Design review of a minibinder for a Bifidobacterium MarR regulator

An arginine on a helix near the C-terminus marks this site on the target, a MarR family transcriptional regulator from Bifidobacterium. Beside it lie an acidic helix end and a strand bearing an exposed tyrosine.

Target sequence: MNVTDARASKVMESKIDGGSDDDARVHENTTLGNWKTRIVDGRRCVKVMAKRLRSFELTVDDWLILDAIAKHGGITMSRIAEETVLPAATLSRLVDRLTDEALVYRKANPFDRRQIQVYVSQRGMHLLEKVADDLEGE

Starting binder: SEEDRRRDAEDFLGVAREFEASAGDEGGPGESVFQQYLRFLYRDFLKRNGLPVDRAAVDAFLASLSVAEAKAFFLFLVRELYLA

Predicted starting complex, target first:
């Protein structure tokens, strides 16, 4: 490689560093870094929460379902799936199990009797309170 | 704990009172709230007594009960499991 080629390469590096390409690359890297950080932080949160929930015999998914229902005072299965980001088949199985433990129950919407809503039972609300108290005691 | 059992008993008794007030009609498709709680109570009774918890057998037995029998059985289970 001759000296002229080395100069040309150096000029190209300067232009790349000084232009809108640098700004676009920085934005793309910052955007990717932000998504990676959010994903890793989420995985870390799941691990911590799963450990804390073990003494209550709850999975993280169980807790997310209970919390989502409790905030609305009764919602449909499709709304729970939307809020928890759970596949429909997985959600159905988990809600069945929570029903079998009397932590939730299904009831027709009083304003639309064809619509079934899921509610947190008083047992379920008490369990959520105990979980919240445990988390605050950290 | 005993405090937890008392809170659960109050919840269960509330479900029974609402069932009585509605004359057993909670409306809508599917299983009533009363029936959902009764299944839990009966399953819990079977577990505590070391008896098999077969889903089909539990469902068949509960379906065989009249409204009056189901109410009486519900209250019996609450007393046995949570008030005794």
């Amino acid at each position: 490689m001759n000296v002229t080629d080395a100069r040309a390469s150096k000029v190209m590096e300067s232009k790349i560093d000084g232009g809108s390409d640098d700004d676009a690359r920085v934005h793309e890297n910052t955007t990717l870094g932000n998504w990676k950080t959010r994903i890793v932080d989420g995985r870390r949160c799941v691990k911590v929460m799963a450990k804390r929930l073990r003494s209550f015999e709850l999975t993280v998914d169980d807790w997310l379902i209970l919390d989502a229902i409790a905030k609305h005072g009764g919602i449909t299965m499709s709304r729970i799936a939307e809020e928890t980001v759970l596949p429909a088949a997985t959600l159905s199985r988990l809600v069945d199990r929570l029903t079998d433990e009397a932590l939730v129950y299904r009831k027709a919407n009083p304003f639309d009797r064809r619509q079934i809503q899921v509610y947190v039972s008083q047992r379920g609300m008490h369990l959520l309170e105990k979980v919240a108290d445990d988390l605050e005691g950290e | 704990s005993e405090e937890d059992r008392r809170r659960d008993a109050e919840d269960f008794l509330g479900v029974a009172r609402e069932f009585e007030a509605s004359a057993g009609d909670e409306g809508g498709p599917g299983e009533s709230v009363f029936q959902q709680y009764l299944r839990f109570l009966y399953r819990d009774f079977l577990k505590r007594n070391g008896l098999p918890v077969d889903r089909a057998a539990v469902d068949a037995f509960l379906a065989s009960l009249s409204v009056a029998e189901a109410k009486a059985f519900f209250l019996f289970l609450v007393r046995e499991l949570y008030l005794a």

Nothing here is measured: all structures and binding effects are computational predictions.

Substitutions and residues numbered up to 84 belong to the binder, and all higher numbers belong to the target. Binder helix 1 faces the landmark arginine, Arg123, and its neighbours Gln122 and His126. Binder helix 2 crosses the strand at Tyr105 and the acidic pair Asp100 and Glu101. Each design modifies the best so far, called the incumbent, which is initially the starting binder.

Design 1. F12Y, E31I and F40M alter Phe12 in helix 1, which rests on Arg123, and two residues of helix 2: Glu31, which grazes Arg106, and Phe40, which covers Asp100, Glu101, Ala102 and Arg123. From what the model says, they likely diminish binding greatly. No reliable pose emerges. Both phenylalanines touch Arg123, so adding a hydroxyl to one and removing the other's ring may disturb that packing.

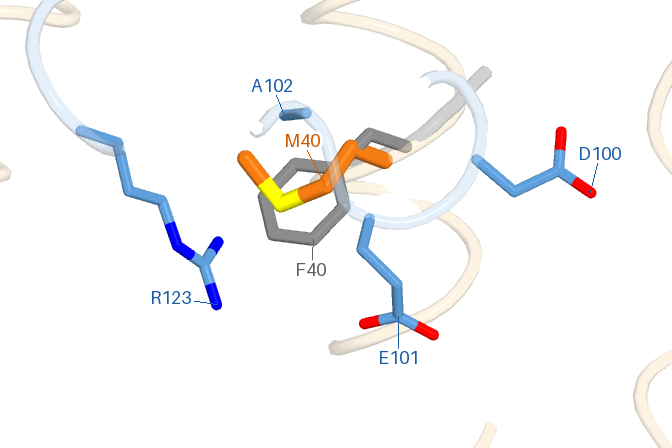
F40M beside Asp100, Glu101, Ala102 and Arg123, with the old side chain gray, the new one orange and target residues blue. Each close-up shows one of several predicted models, with close polar atoms joined by dashes; the text goes by what most predictions agree on, which may be fewer bonds.

Design 2. E26I and G28M change loop residues that brush Arg113 and, in the case of Gly28, Ala108. F40Y adds a hydroxyl to the ring against Ala102 and Arg123. This binder is predicted to underperform the incumbent. Ile26 finds no steady partner and Met28 reaches Ala108. Tyr40 keeps Glu101 and Ala102 but loses Asp100 and Arg123, suggesting that even a similar ring sits differently here.

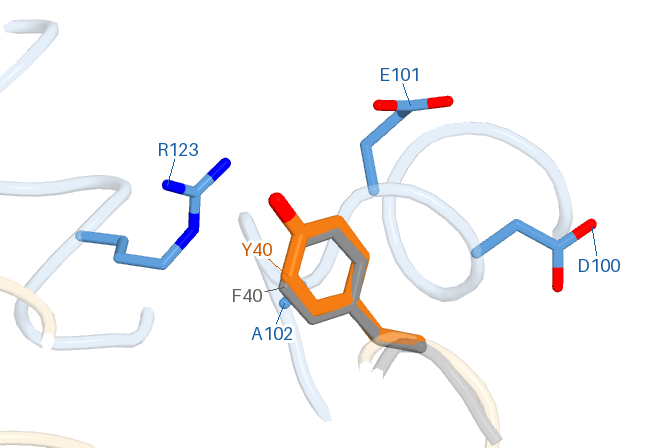
F40Y with target residues Asp100, Glu101, Ala102 and Arg123.

Design 3. D4N removes the helix 1 charge that pairs with Lys130, at a residue that also hydrogen-bonds to His126. F40I replaces the ring over Ala102 and its neighbours. Compared with the incumbent, they produce much looser predicted binding, and the model cannot place the binder with confidence. Asparagine cannot form a salt bridge, and branched isoleucine lacks a flat face, so either could be responsible.

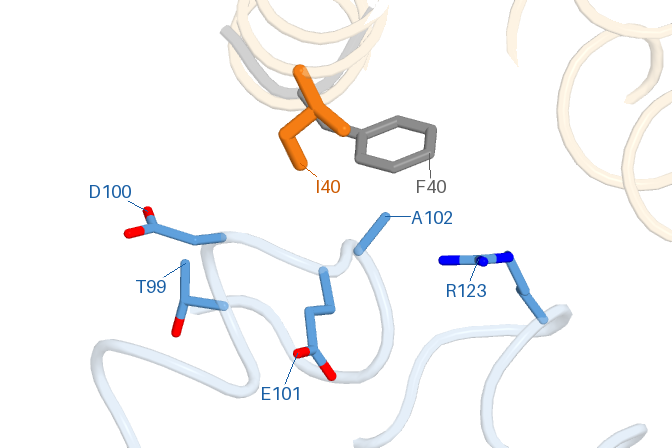
F40I near target residues Thr99 to Ala102 and Arg123.

Design 4. G30A in helix 2 and F76Y in helix 4 change residues with no steady target contact. The model says they likely enhance binding, and both are carried into the new incumbent. Ala30 now touches Ile116, while Tyr76 stays clear of the target. Alanine favours a helix more than glycine does, so it may also steady helix 2, although its effect is not isolated.

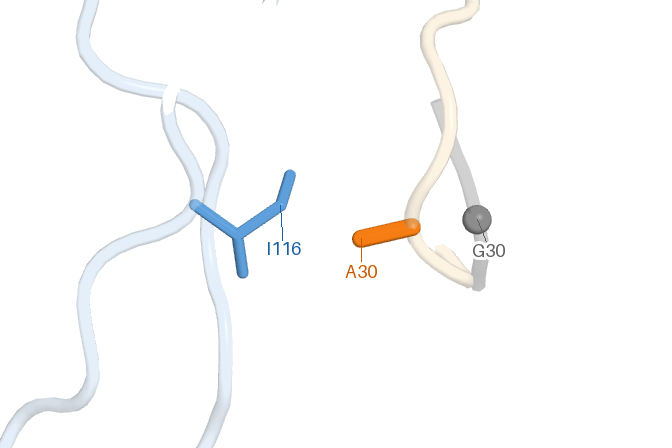
G30A beside target Ile116.

Design 5. D11E lengthens the helix 1 acid lying against Gln122. Q36D replaces a helix 2 glutamine that contacts Thr99, Tyr105 and Arg106 and hydrogen-bonds to the Arg106 backbone. This binder underperforms the incumbent in the prediction. Glu11 gains hydrogen bonds to the backbone of Gln122 and Arg123, and Pro29 meets Lys107, but Asp36 retains only Thr99. Aspartate is shorter and lacks the amide donor, so losing the strand probably outweighs the gains.

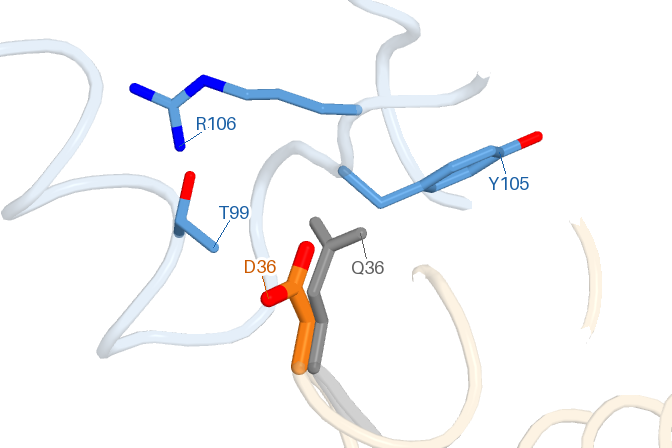
Q36D with target residues Thr99, Tyr105 and Arg106.

Design 6. F12L swaps the ring on Arg123 for an aliphatic group, and R55Y replaces the helix 3 arginine paired with Asp100. Together they give far looser computed binding than the incumbent. Leu12 has no steady contact and Tyr55 only skims Asp100. The Asp8–Arg123 and Arg39–Asp100 salt bridges also disappear, although Arg43 picks up Asp100 and Pro29 touches Lys107. The disturbance appears to spread to neighbouring charge pairs.

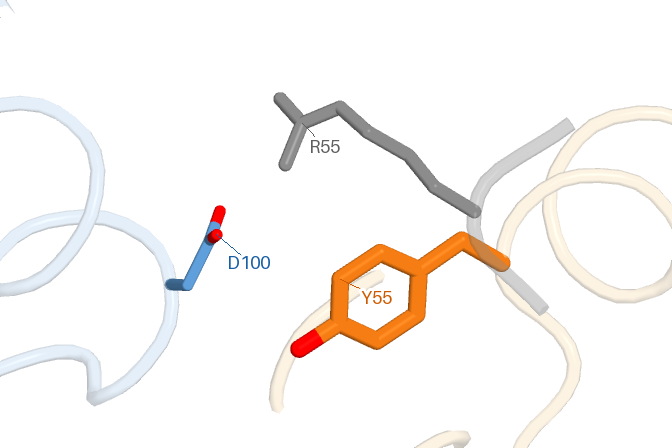
R55Y beside target Asp100.

Design 7. F12Q puts a polar amide in place of the ring on Arg123, G27L enlarges a loop residue grazing Arg113, and Y37F removes the hydroxyl from the helix 2 tyrosine lying on Tyr105. According to the model, they likely weaken binding severely. There is no dependable pose to inspect. Losing Phe12 is a recurring suspect, but the loop may need glycine's flexibility, and the hydroxyl may matter too.

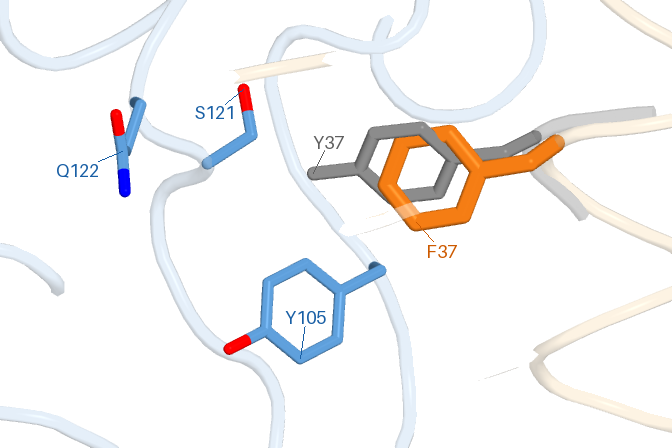
Y37F, overlaid on the earlier pose, with target residues Tyr105, Ser121 and Gln122.

Design 8. D11N neutralises the acid against Gln122, Q36W enlarges the residue bonded to the Arg106 backbone, and F40H changes the ring now lying on Glu101, Ala102 and Arg123. This binder is predicted to fall far short of the incumbent, and its placement is uncertain. Tryptophan may crowd the strand, while histidine offers a smaller, more polar surface than phenylalanine.

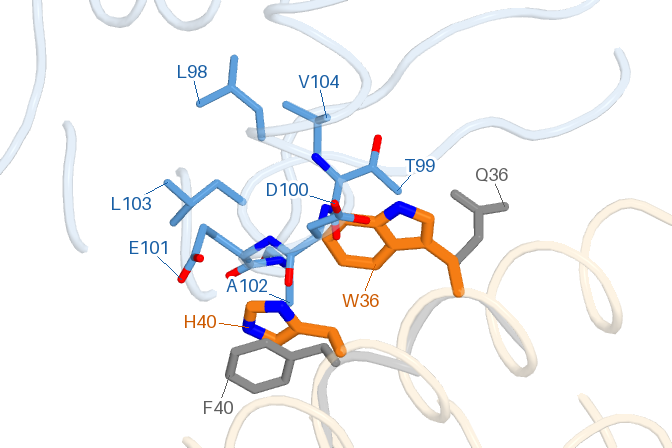
Q36W and F40H, overlaid on the earlier pose, along target residues Leu98 to Val104.

Design 9. F12L and F40P replace both rings that touch Arg123, and V33I enlarges the helix 2 valine resting on Tyr105 and Lys107. Relative to the incumbent, the expected binding is much looser. No convincing complex forms. Besides removing a ring, proline lacks the backbone NH needed within a helix and may distort helix 2. Little can be concluded about Ile33 in this company.

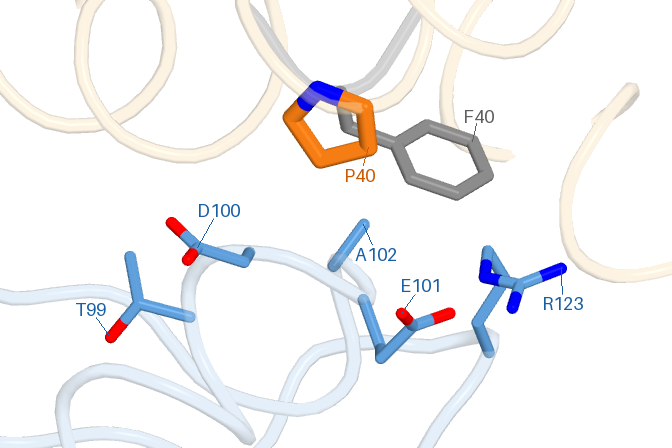
F40P, overlaid on the earlier pose, near target residues Thr99 to Ala102 and Arg123.

Design 10. D11A trims the acid against Gln122, E26N neutralises the loop residue grazing Arg113, and Y37E replaces the ring on Tyr105 with an acid. The model indicates that they likely reduce binding sharply. Ala11 still touches Gln122, Asn26 has no steady partner, and Glu37 leaves Tyr105, merely brushing Ala102 and Ser121. Pro29 gains Lys107, but the Val33–Lys107, Gln36–Arg106 and Lys47–Glu101 contacts go. Aromatic packing at position 37 may therefore help seat the whole helix.

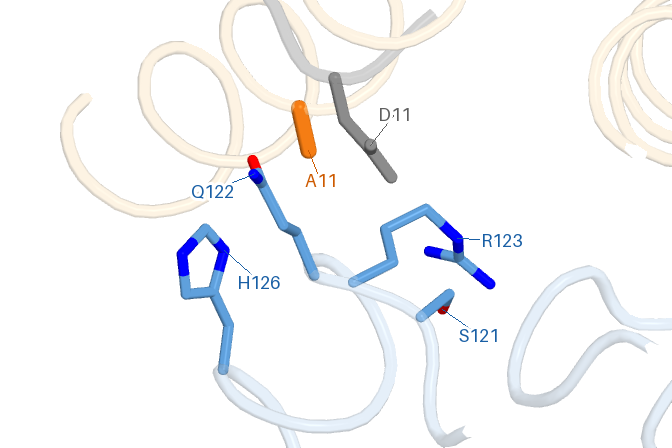
D11A with target residues Ser121, Gln122, Arg123 and His126.

Design 11. D11E again extends the acid against Gln122, this time with D44E in helix 2 and V67P in helix 4, where the old residues have no steady target contact. This binder is predicted to outperform the incumbent and replaces it, carrying all three forward. Glu11 hydrogen-bonds to the backbone of Gln122 and Arg123, Pro67 makes no steady contact, and Glu44 approaches the like-charged Glu101. The longer reach of Glu11 is the most plausible benefit, which would also point to Q36D as the liability in design 5.

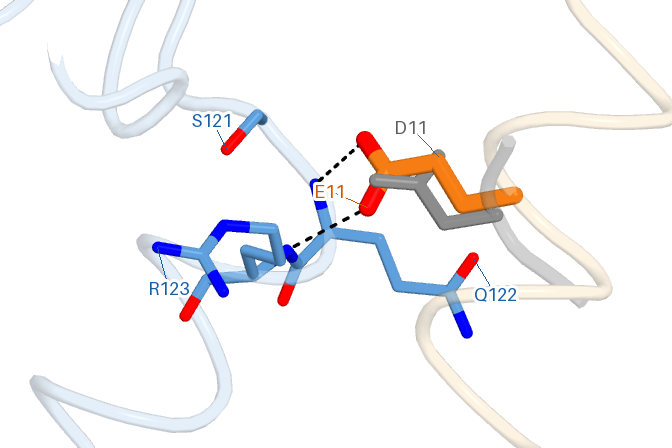
D11E with target residues Ser121, Gln122 and Arg123.

Design 12. Y37I, R39Y and F40I all alter helix 2, where Tyr37 lies on Tyr105, Arg39 pairs with Asp100, and Phe40 covers Glu101, Ala102 and Arg123. Against the incumbent, they yield far looser modelled binding, with no trustworthy pose. Isoleucines probably cannot reproduce the broad ring surfaces, and tyrosine cannot balance the charge of Asp100. Their individual costs are unknown.

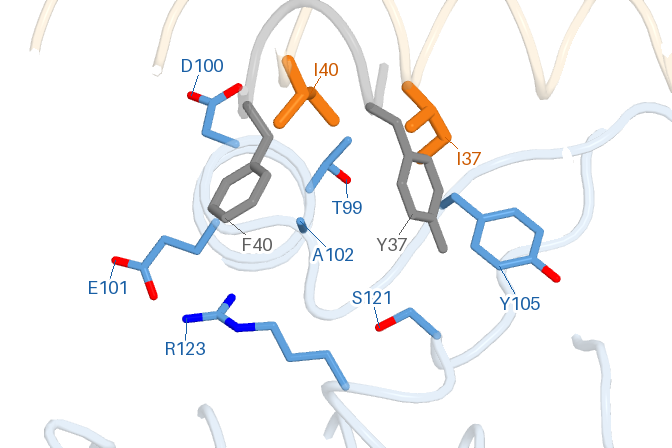
F40I and Y37I among target residues Asp100, Glu101, Ala102, Tyr105 and Arg123.

Design 13. E11R reverses the charge bonded to the backbone of Gln122 and Arg123. D25Y changes a loop residue without a steady contact, and R39K changes the base paired with Asp100. From what the model says, they likely impair binding heavily. The binder's position is unresolved. Arginine cannot accept hydrogen bonds as glutamate does and may repel Arg123, whereas lysine at least preserves the charge at position 39.

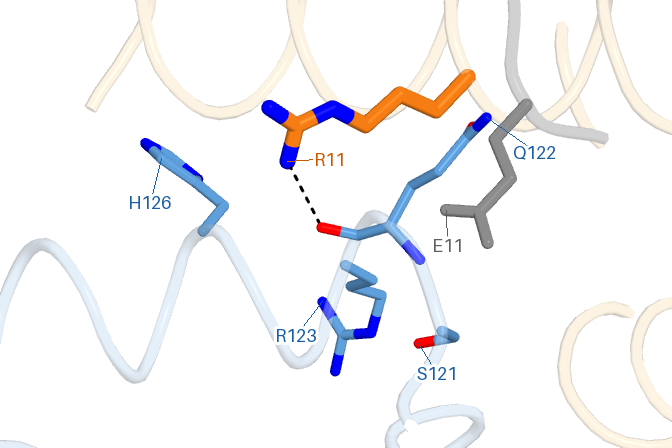
E11R with target residues Ser121, Gln122, Arg123 and His126.

Design 14. E26R reverses the loop charge grazing Arg113, and P29L replaces a proline early in helix 2 that now only brushes Arg113 and Ile116. This binder roughly matches the incumbent in predicted binding, and neither substitution is kept. Arg26 still skims Arg113, while Leu29 spreads over Lys107, Ala108, Pro110 and Arg113. Added contact at this edge brings no evident net gain, and the contacts do not show why.

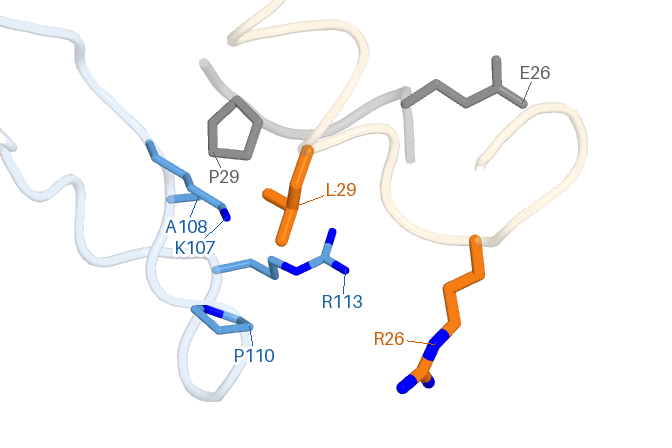
P29L and E26R, with the old binder overlaid on the new pose, near target residues Lys107, Ala108, Pro110 and Arg113.

Design 15. D8G removes the helix 1 side chain that forms a salt bridge with Arg123, and R43D reverses a helix 2 charge lying against Asp100. The result is much looser predicted binding than the incumbent's, without a credible pose. Arg123 would lose its counter-charge while Asp100 gains a repelling neighbour, and glycine may also destabilise helix 1.

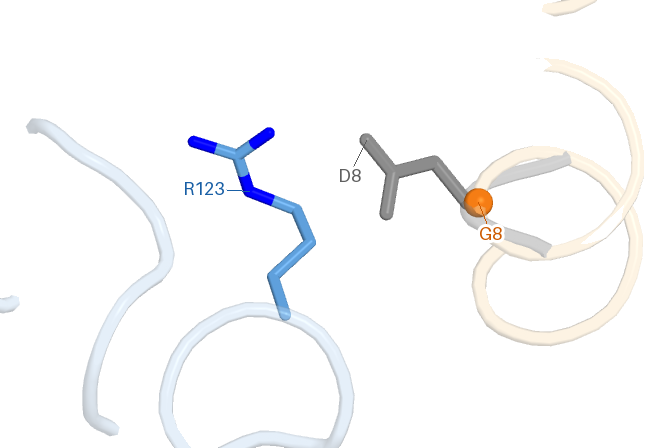
D8G, overlaid on the earlier pose, beside target Arg123.

Design 16. E11R again replaces the glutamate bonded to the backbone of Gln122 and Arg123, now with P29A at the residue brushing Arg113 and Ile116. The model says they likely diminish binding substantially. Ala29 touches Lys107, but Arg11 loses the hydrogen bonds and only grazes Tyr105 and Gln122. Since position 29 appears to tolerate change in design 14, the charge reversal is the likelier cause.

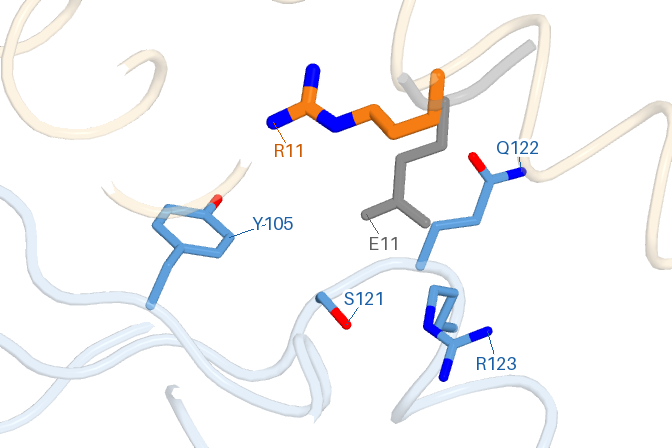
E11R with target residues Tyr105, Ser121, Gln122 and Arg123.

Design 17. E2R in helix 1 and A84Q at the C-terminus change residues with no steady target contact. This binder outperforms the incumbent in computed binding, and both substitutions are carried forward. Neither Arg2 nor Gln84 gains a steady partner, so the contacts do not explain the improvement.

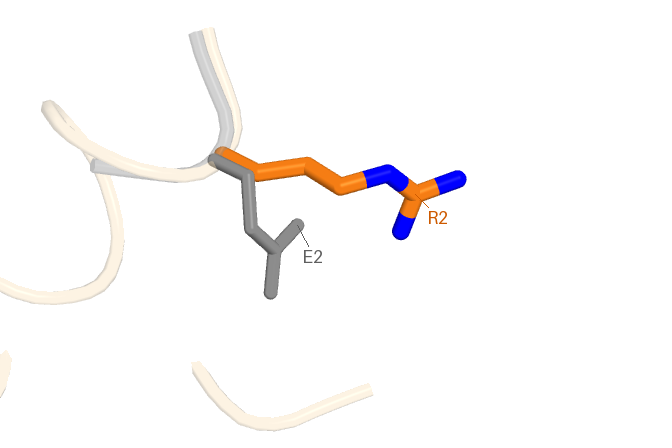
E2R, with no target residue near enough to be drawn.

Design 18. D8E lengthens the acid paired with Arg123, E11D shortens the one bonded to the backbone of Gln122 and Arg123, and R55N replaces the arginine paired with Asp100. Compared with the incumbent, they produce far looser predicted binding. Glu8 keeps its salt bridge and Arg7 gains one with Glu129. However, Asp11 loses the backbone bonds, Asn55 leaves Asp100, and the Phe12–Arg123 and Gln36–Arg106 packing disappears. The shorter side chains at 11 and 55 probably cannot reach their partners as before.

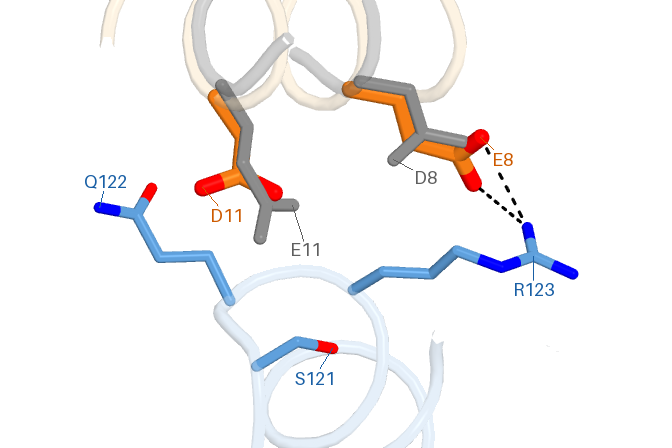
E11D and D8E with target residues Ser121, Gln122 and Arg123.

Design 19. E11L replaces the acid bonded to the backbone of Gln122 and Arg123, and F40L replaces the ring on Glu101, Ala102 and Arg123. The model suggests that they likely weaken binding greatly, and it settles on no clear pose. Leucine offers no side-chain hydrogen bonds at 11 and no aromatic face at 40, so hydrophobicity alone seems insufficient.

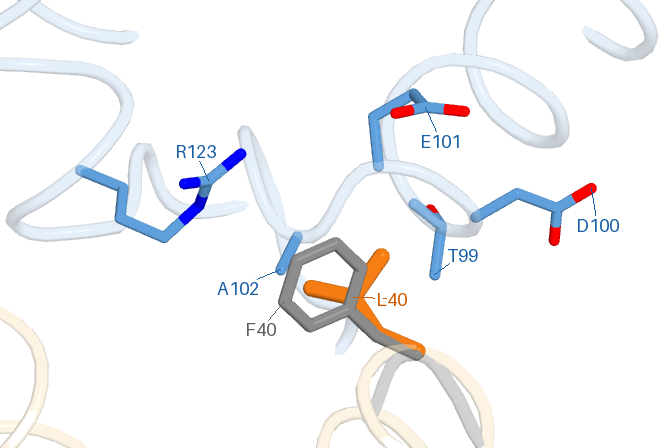
F40L, overlaid on the earlier pose, near target residues Thr99 to Ala102 and Arg123.

The best overall is design 17, which combines E2R, D11E, G30A, D44E, V67P, F76Y and A84Q. It has a confidently modelled interface and is predicted to bind far better than the starting binder.

Final binder: SREDRRRDAEEFLGVAREFEASAGDEGGPAESVFQQYLRFLYREFLKRNGLPVDRAAVDAFLASLSPAEAKAFFLYLVRELYLQ

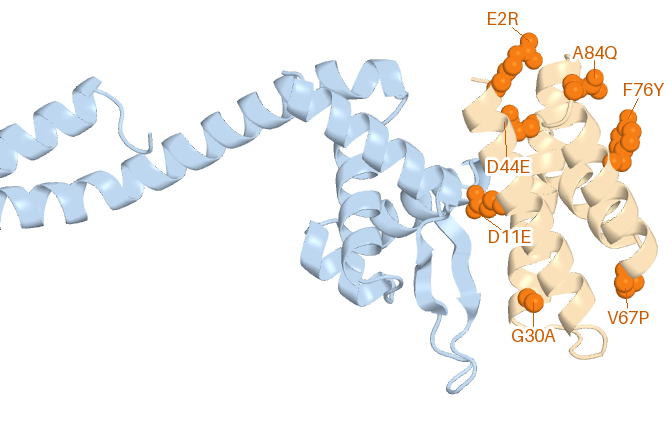
The whole final complex, with the target pale blue, the binder pale orange and side chains that differ from the start as orange spheres.

The predictions favour surrounding Arg123 with an acid at binder position 8, phenylalanines at 12 and 40, and a glutamate at 11 long enough to reach the target backbone. Every design replacing either phenylalanine fares worse, though always with other substitutions present. Along the strand, the favoured arrangement has Val33 and aromatic Tyr37 against Tyr105, with Gln36 bonded to the Arg106 backbone. Positive charge suits the acidic patch, where Arg39 and Arg55 pair with Asp100 and Lys47 pairs with Glu101. Asp4 and Arg7 complete the interface at Lys130 and His126.

The predictions argue against aliphatic or polar replacements for the rings, a base at 11, a short acid or bulky ring at 36, and removing positive charge near Asp100. Extra bulk around positions 26 to 29 shows no net benefit. Because no substitution is tested alone, these preferences remain inferences from combinations.